Biochemist: The target is endonuclease YncB, a thermonuclease-family protein from Roseimicrobium: MLQKTVVRLMLMLTIVWSAACTGSTTTRPERASPGGAEAADLGFESITRPAAQHRVVRVSDGDTVTLVSDGVTHKARLSGIDAPEMSQDYGNAARDALAAMVRGKAVTFTDSGQDRYQRTLVHLYVDGIDVNLQLVRQGMAWQYRAYSNDPGLAAAEQEARANRRGLWAKPNPVPPWDWRRLR

The starting design is a 72-residue minibinder: DFGVDYDAFDRLYDKLERNIDEYDAMSDAELRAEIRRLKRAARSDDEAWAIFVFYLDVRDDQRRRRAARRRR

Folding the sequences together gives this model.
Amino acid sequence: MLQKTVVRLMLMLTIVWSAACTGSTTTRPERASPGGAEAADLGFESITRPAAQHRVVRVSDGDTVTLVSDGVTHKARLSGIDAPEMSQDYGNAARDALAAMVRGKAVTFTDSGQDRYQRTLVHLYVDGIDVNLQLVRQGMAWQYRAYSNDPGLAAAEQEARANRRGLWAKPNPVPPWDWRRLR
Amino acid sequence: DFGVDYDAFDRLYDKLERNIDEYDAMSDAELRAEIRRLKRAARSDDEAWAIFVFYLDVRDDQRRRRAARRRR
Repeated sequence: MLQKTVVRLMLMLTIVWSAACTGSTTTRPERASPGGAEAADLGFESITRPAAQHRVVRVSDGDTVTLVSDGVTHKARLSGIDAPEMSQDYGNAARDALAAMVRGKAVTFTDSGQDRYQRTLVHLYVDGIDVNLQLVRQGMAWQYRAYSNDPGLAAAEQEARANRRGLWAKPNPVPPWDWRRLR
Repeated sequence: DFGVDYDAFDRLYDKLERNIDEYDAMSDAELRAEIRRLKRAARSDDEAWAIFVFYLDVRDDQRRRRAARRRR
């Protein structure tokens, strides 16, 4: 009886631990995921899938990733930050910095819902390290003040500016939200 | 790493993405037919995986455009 309880707790703890490490009660992934049914319909069901934990398979830019869990994929956006656009100075550097931290690794994340583009808004973690925070601290992203008043992100940005890290090495860097308006 | 050859994945994904406007213009049936064709030509599971992720991105782009037109 005790041994069966421990096994159940370990299985539930593994799943819950991933969610608990993110600090939110998940709106769990859809059962019978559309991605799983679409994979079968398109002939991809035979592909060797990654481990059950969430994993980053693509980094599109400095704040957008594609996650996979149990053969289901979805896009995630790193909440509270705004990385340079790919057409902007430091766009590639921000993408590469994010990829170096997360690509091919098991990750956990908070889930703050979806944006209007159906991307999951996340704080992304590798081995307990807040990736969103590290990008800002390295000067690879801005705190997105229109959507964030997080004092940790603000302090990380101040540190990056004071040390002229990444995008702060150049005078008068253009924020991505202004860059998008100048298009 | 989880056994994925990310160089092969990225090479194929980037090749497909260069023509994303053509895929974005396809109907659902045309897109699915093209994705099946690409999958048959895939040289590895990593390339097949890149094709499927690309399909999801195109599908989501098409859905966002339809939703945006309805809200305007």

Where does it sit?

Structural biologist: Every structure and binding effect here is computed, not measured. The binder's opening loop and helix 1 lie against target R55, V57, R58, R103 and G104. Helices 3 and 4 cover the target's hydrophobic L42 and F44 and acidic E38 and D41, with helix 4 reaching its strand residues T73 and K75.

Biochemist: Is it true that D1E+Y6W+R59A in the binder would leave binding unaffected?

Structural biologist: No, predicted binding drops. Binder Y6 rests against target V57, R103 and G104, both D1 and Y6 hydrogen-bond to that glycine's backbone, and binder R59 pairs with target E38. Tryptophan may crowd the site, and alanine cannot form a salt bridge, but the candidate has no reliable placement to check this against. The starting design remains the current lead.

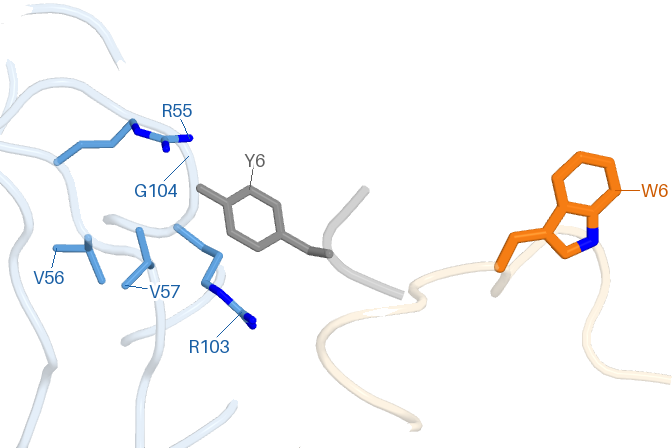
Y6W near target V57, R103 and G104, with the old side chain gray, the new one orange and target residues blue. Here and below, any dashes link polar atoms that lie close in one sampled model; the text goes by what most predictions agree on, which may be fewer bonds.

Biochemist: Is Y6T+R32Y something I'd regret ordering, binding-wise?

Structural biologist: Probably; modelled binding gets worse, and the new contacts are uncertain. Threonine is likely too short to reach the backbone of target G104 as tyrosine does. In helix 3, R32Y also alters a side chain lying against target L42, so either replacement could be responsible.

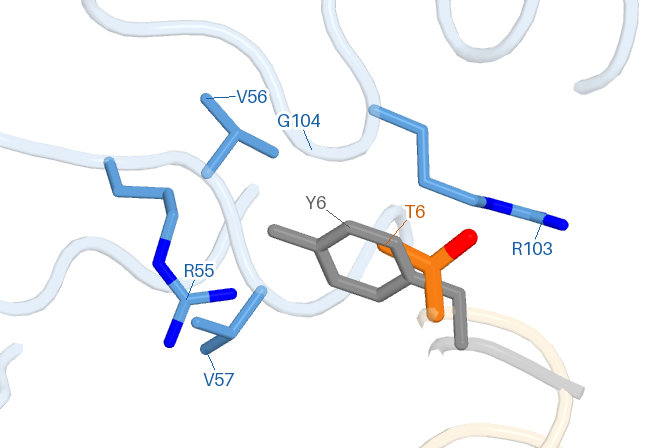
Y6T beside target V57, R103 and G104.

Biochemist: Does F2E+Y13E+Y55N hurt binding?

Structural biologist: Yes, it is predicted to hurt, with no dependable pose. The binder gives up three rings: F2 against target A51 and R55, Y13 against target R58, and Y55 against target E38 and L42. Glutamate could in principle pair with those arginines, but I suspect charge is a poor substitute for broad aromatic packing here.

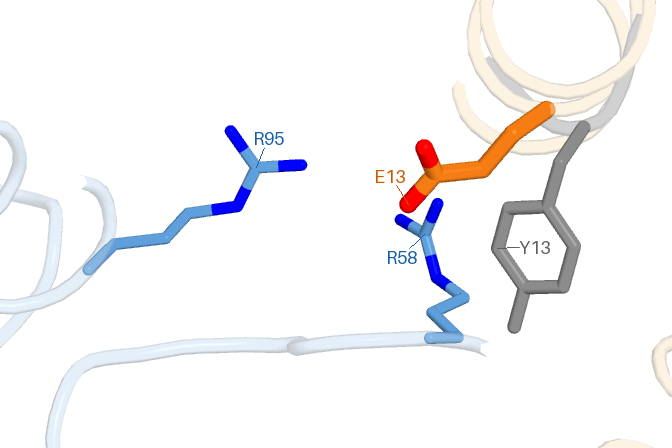
Y13E with target R58 and R95.

Biochemist: Should I expect R32K+K39V+D57V to boost binding?

Structural biologist: No, expect a decline. In the current lead, R32 touches target L42, K39 lies on target F44 and bonds to the neighbouring G43 backbone, and D57 pairs with target K75. Valine is short and favors helices poorly, which may matter at both sites, though the candidate cannot be placed with confidence.

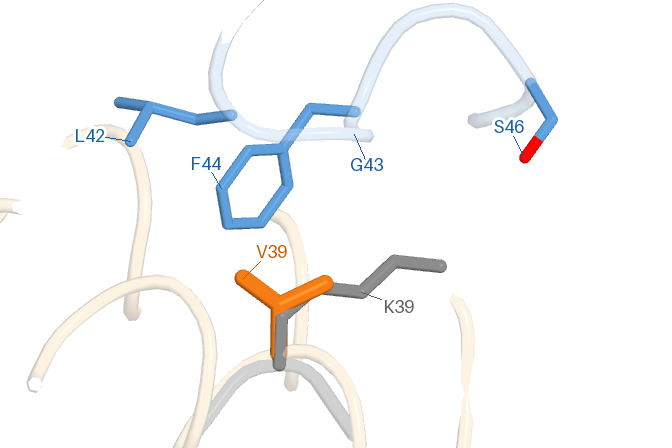
K39V near target L42, G43 and F44.

Biochemist: Indicate whether A29D+A48R+W49F raises, lowers, or preserves binding.

Structural biologist: It raises predicted binding and becomes the current lead. The pose shifts: in helix 4, F49 meets target V57, whereas tryptophan meets target I47, V68 and T73. Binder R48 keeps alanine's contact with target F44 but loses target I47, and position 29 has no stable contact either way. Binder R63 gains a hydrogen bond to target Q118. The smaller ring may let the helix settle differently, but its effect isn't isolated.

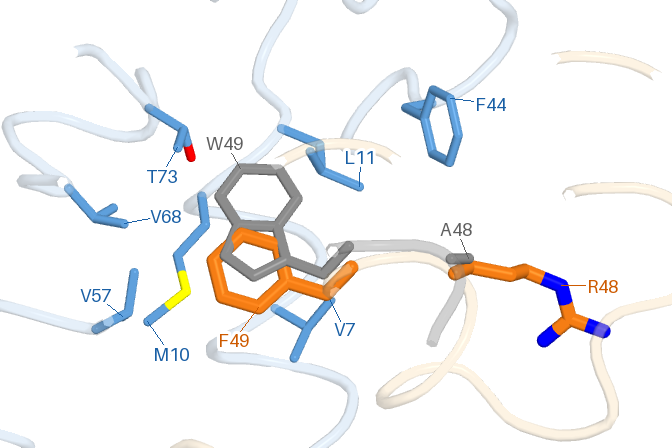
W49F and A48R with target F44, V57, V68 and T73.

Biochemist: Assess whether F2L+G3D+E30D+K39L damages binding.

Structural biologist: It doesn't; computed binding improves, and all four carry forward. The binder shifts again, and its previously disengaged positions 2 and 3 reach the target: L2 contacts target R55 and V68, while D3 grazes target R49. Binder L39 stays on target F44 without lysine's backbone hydrogen bonds, suggesting that a nonpolar contact suffices there. Binder D30 makes no lasting contact. Elsewhere, binder R64 pairs with target E85, while I35 and I51 leave target F44.

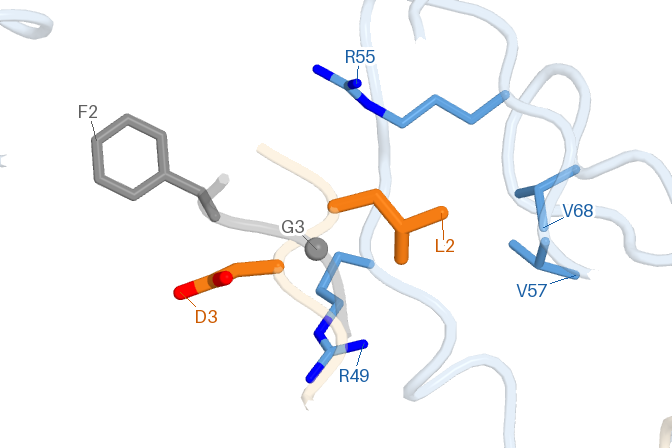
F2L and G3D near target R49, R55 and V68.

Biochemist: Is it true that V4F+E34Y would leave binding unaffected?

Structural biologist: No, predicted binding rises, making this the current lead. Binder V4 has no steady partner, but F4 reaches from the loop to target A51, A52 and V57, a nonpolar patch suited to a ring. Binder Y6 also gains hydrogen bonds to the backbone of target V56 and G104. Position 34 stays out of the interface, so F4 is the likelier contributor, by inference only.

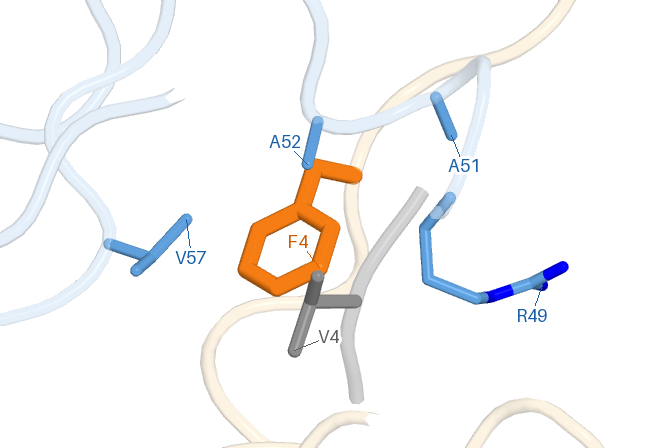
V4F beside target A51, A52 and V57.

Biochemist: Would I regret ordering I35N+F52L+Y55K+R71N?

Structural biologist: Probably; predicted binding gets much worse, and no convincing pose emerges. Binder F52 nestles among target G35, E38, A39, L42, I47 and T73, while binder I35 and Y55 also cover that leucine. Smaller or more polar side chains plausibly undo this cluster. Binder R71's hydrogen bond to the backbone of target R180 is at risk too.

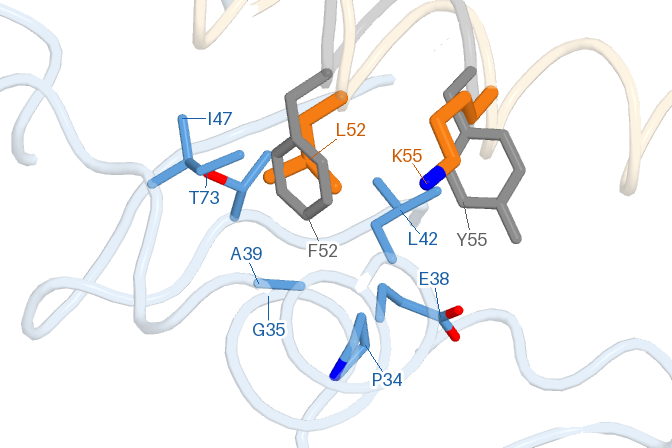
F52L and Y55K with target E38, A39 and L42.

Biochemist: Does Y13K+L56V hurt binding?

Structural biologist: Yes, badly, according to the prediction. Binder Y13 lies along target R58, where lysine would bring like charges together. In helix 4, L56 touches target E38 and T73, which valine may not reach. Both explanations are inferences, since the candidate's position is unresolved.

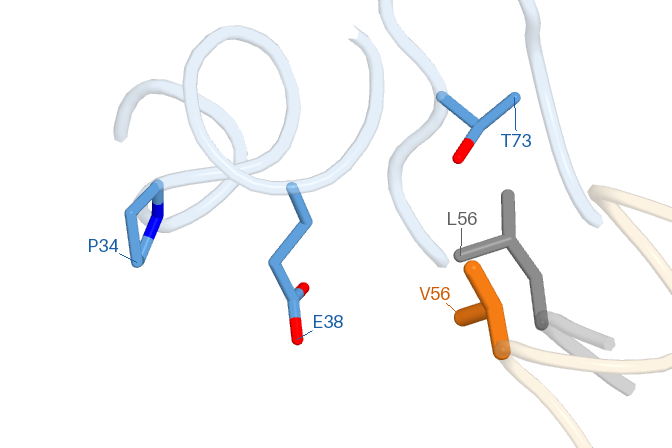
L56V near target P34, E38 and T73.

Biochemist: Should I expect F4H+D57Y+R64A to boost binding?

Structural biologist: No, expect a steep decline. Histidine puts a more polar ring where binder F4 meets the nonpolar patch. Binder D57 has salt bridges to target R58 and K75, which tyrosine cannot keep. R64A removes a side chain that touches target Y117 but sits near the like charge of target R119. Without a trustworthy pose, I can't apportion the loss.

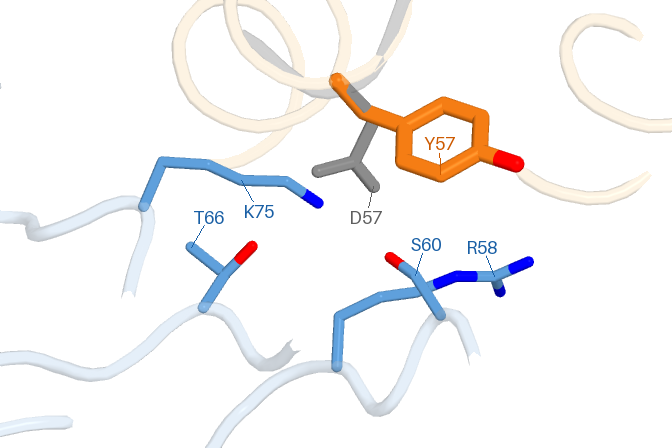
D57Y with target R58, T66 and K75.

Biochemist: Indicate whether F52N+Y55R+L56F raises, lowers, or preserves binding.

Structural biologist: It sharply lowers modelled binding, leaving no clear arrangement. These three form a face of helix 4 against target E38, L42 and T73. Asparagine cannot match F52's hydrophobic surface, arginine puts charge beside target L42, and a ring at 56 evidently doesn't compensate.

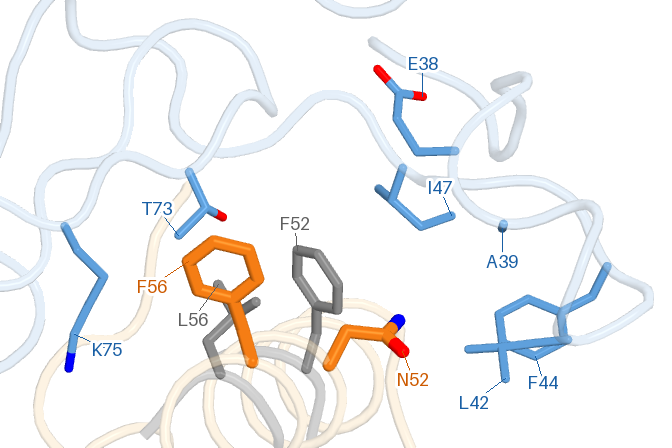
F52N and L56F near target E38, L42 and T73.

Biochemist: Assess whether F4V+E22D+L39K damages binding.

Structural biologist: It does; predicted binding suffers greatly, and the placement becomes uncertain. Two replacements restore starting residues, removing F4's ring from target A51, A52 and V57, and L39 from target F44 and I47. Binder E22 in helix 2 has no regular partner, so lost hydrophobic packing is the likelier cause.

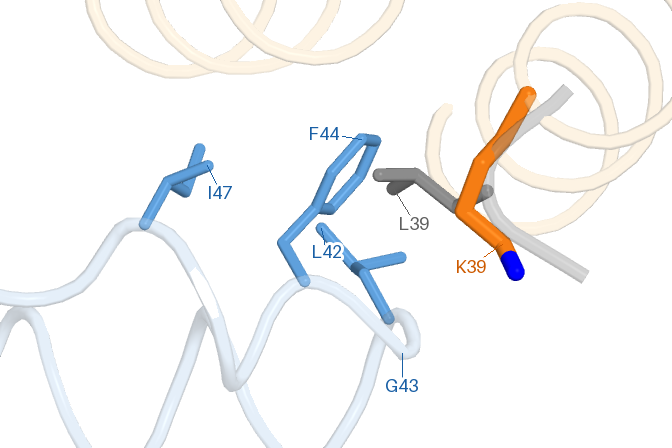
L39K beside target F44 and I47.

Biochemist: Is it true that A8L+V53A+D57Y would leave binding unaffected?

Structural biologist: No, computed binding rises, and this becomes the current lead. Binder Y57 trades aspartate's salt bridges for packing across target T66, T73 and K75. As the pose shifts, position 53 moves from target T66 to target V57; the smaller alanine may make room for the ring. Position 8 remains without a steady contact. Binder D1 gains a salt bridge to target K105, while F4 leaves target A51 and A52. D57Y also appears in a much poorer candidate, so its accompanying replacements seem to matter.

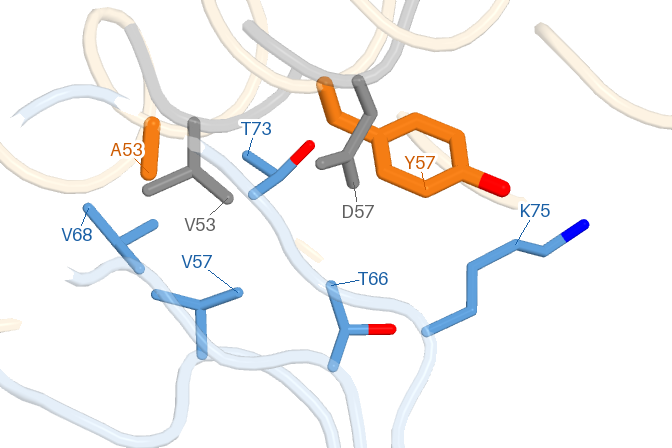
D57Y and V53A with target V57, T66, T73 and K75.

Biochemist: Is Y6H+F9W+Y13Q+R59Y something I'd regret ordering?

Structural biologist: Probably; expected binding is far worse, with no credible pose. In helix 1, Y6 bonds to the target backbone, while F9 and Y13 lie against target R58. Changing all three shapes may spoil that fit. Tyrosine also cannot reproduce binder R59's salt bridge to target E38.

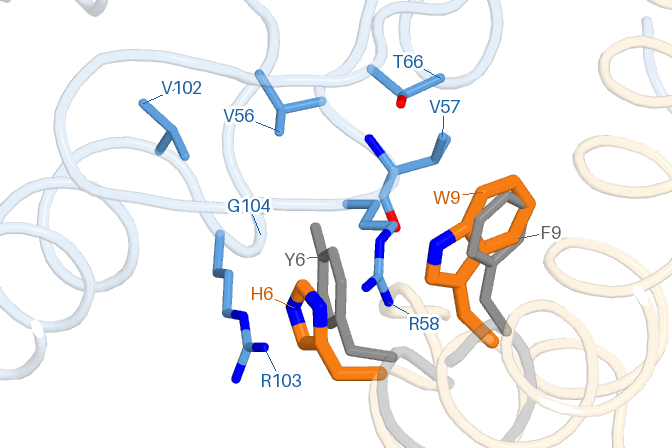
Y6H and F9W near target V56, V57, R58 and G104.

Biochemist: Does F9Y+R48K hurt binding?

Structural biologist: Yes, the predicted loss is large. Binder Y9 keeps phenylalanine's contacts with target V57 and R58, but K48 loses arginine's hold on target F44. Arginine's flat end may suit that ring better, or the added hydroxyl may be costly to bury. These modest contact changes don't fully explain so large a drop.

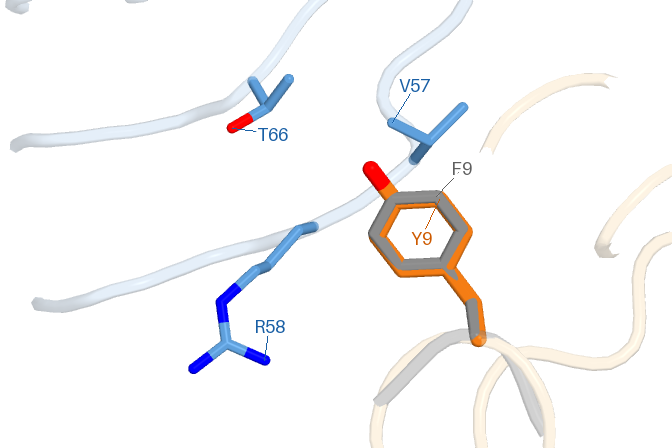
F9Y beside target V57, R58 and T66.

Biochemist: Should I expect D14E+F52M+R59Y to boost binding?

Structural biologist: No, expect a severe decline. Binder D14 only brushes target R58, whereas F52 fits among target G35, E38, A39, L42 and F44. Flexible methionine may fill that space less well, and R59Y again removes the charge facing target E38. The new contacts can't be established.

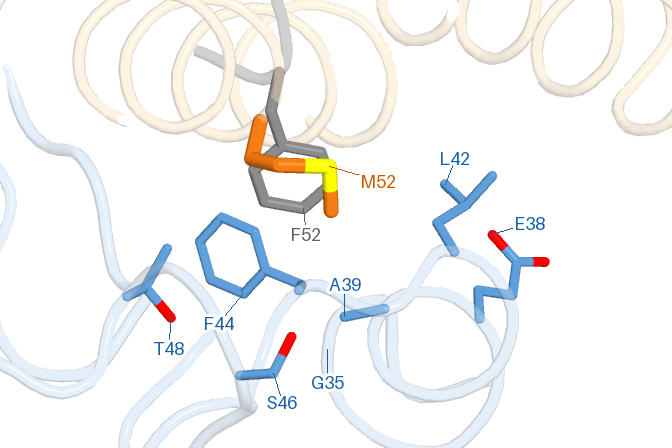
F52M with target E38, A39, L42 and F44.

Biochemist: Which design comes out best overall?

Structural biologist: The one combining A29D+A48R+W49F, F2L+G3D+E30D+K39L, V4F+E34Y and A8L+V53A+D57Y. It is predicted to bind far better than the start, with a confidently modelled interface. Its sequence is: DLDFDYDLFDRLYDKLERNIDEYDAMSDDDLRAYIRRLLRAARSDDERFAIFAFYLYVRDDQRRRRAARRRR

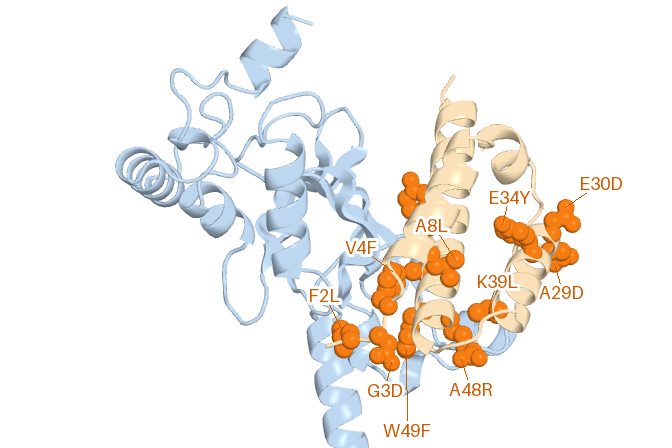
The whole final complex, with the target pale blue, the binder pale orange and side chains that differ from the start as orange spheres.

Biochemist: So what does this target want from a binder?

Structural biologist: The predictions favor broad packing on two patches. Around target R55, V57, R58 and G104, they favor binder L2 and the aromatics F4, Y6, F9 and Y13, with Y6 also bonding to backbone. Around target L42 and F44, they favor hydrophobic binder I35, L39, F52 and Y55, plus R48. Binder Y57, alongside a small A53, covers the target's strands, while binder R32 and R36 pair with target D41, and R59 with target E38.

They disfavor candidates that swap the rings at 4, 6, 13, 52 and 55 for smaller or charged side chains, or remove R59. Even the conservative-looking F9Y+R48K fares poorly. Every candidate combines replacements, so these are preferences for combinations, with individual contributions inferred.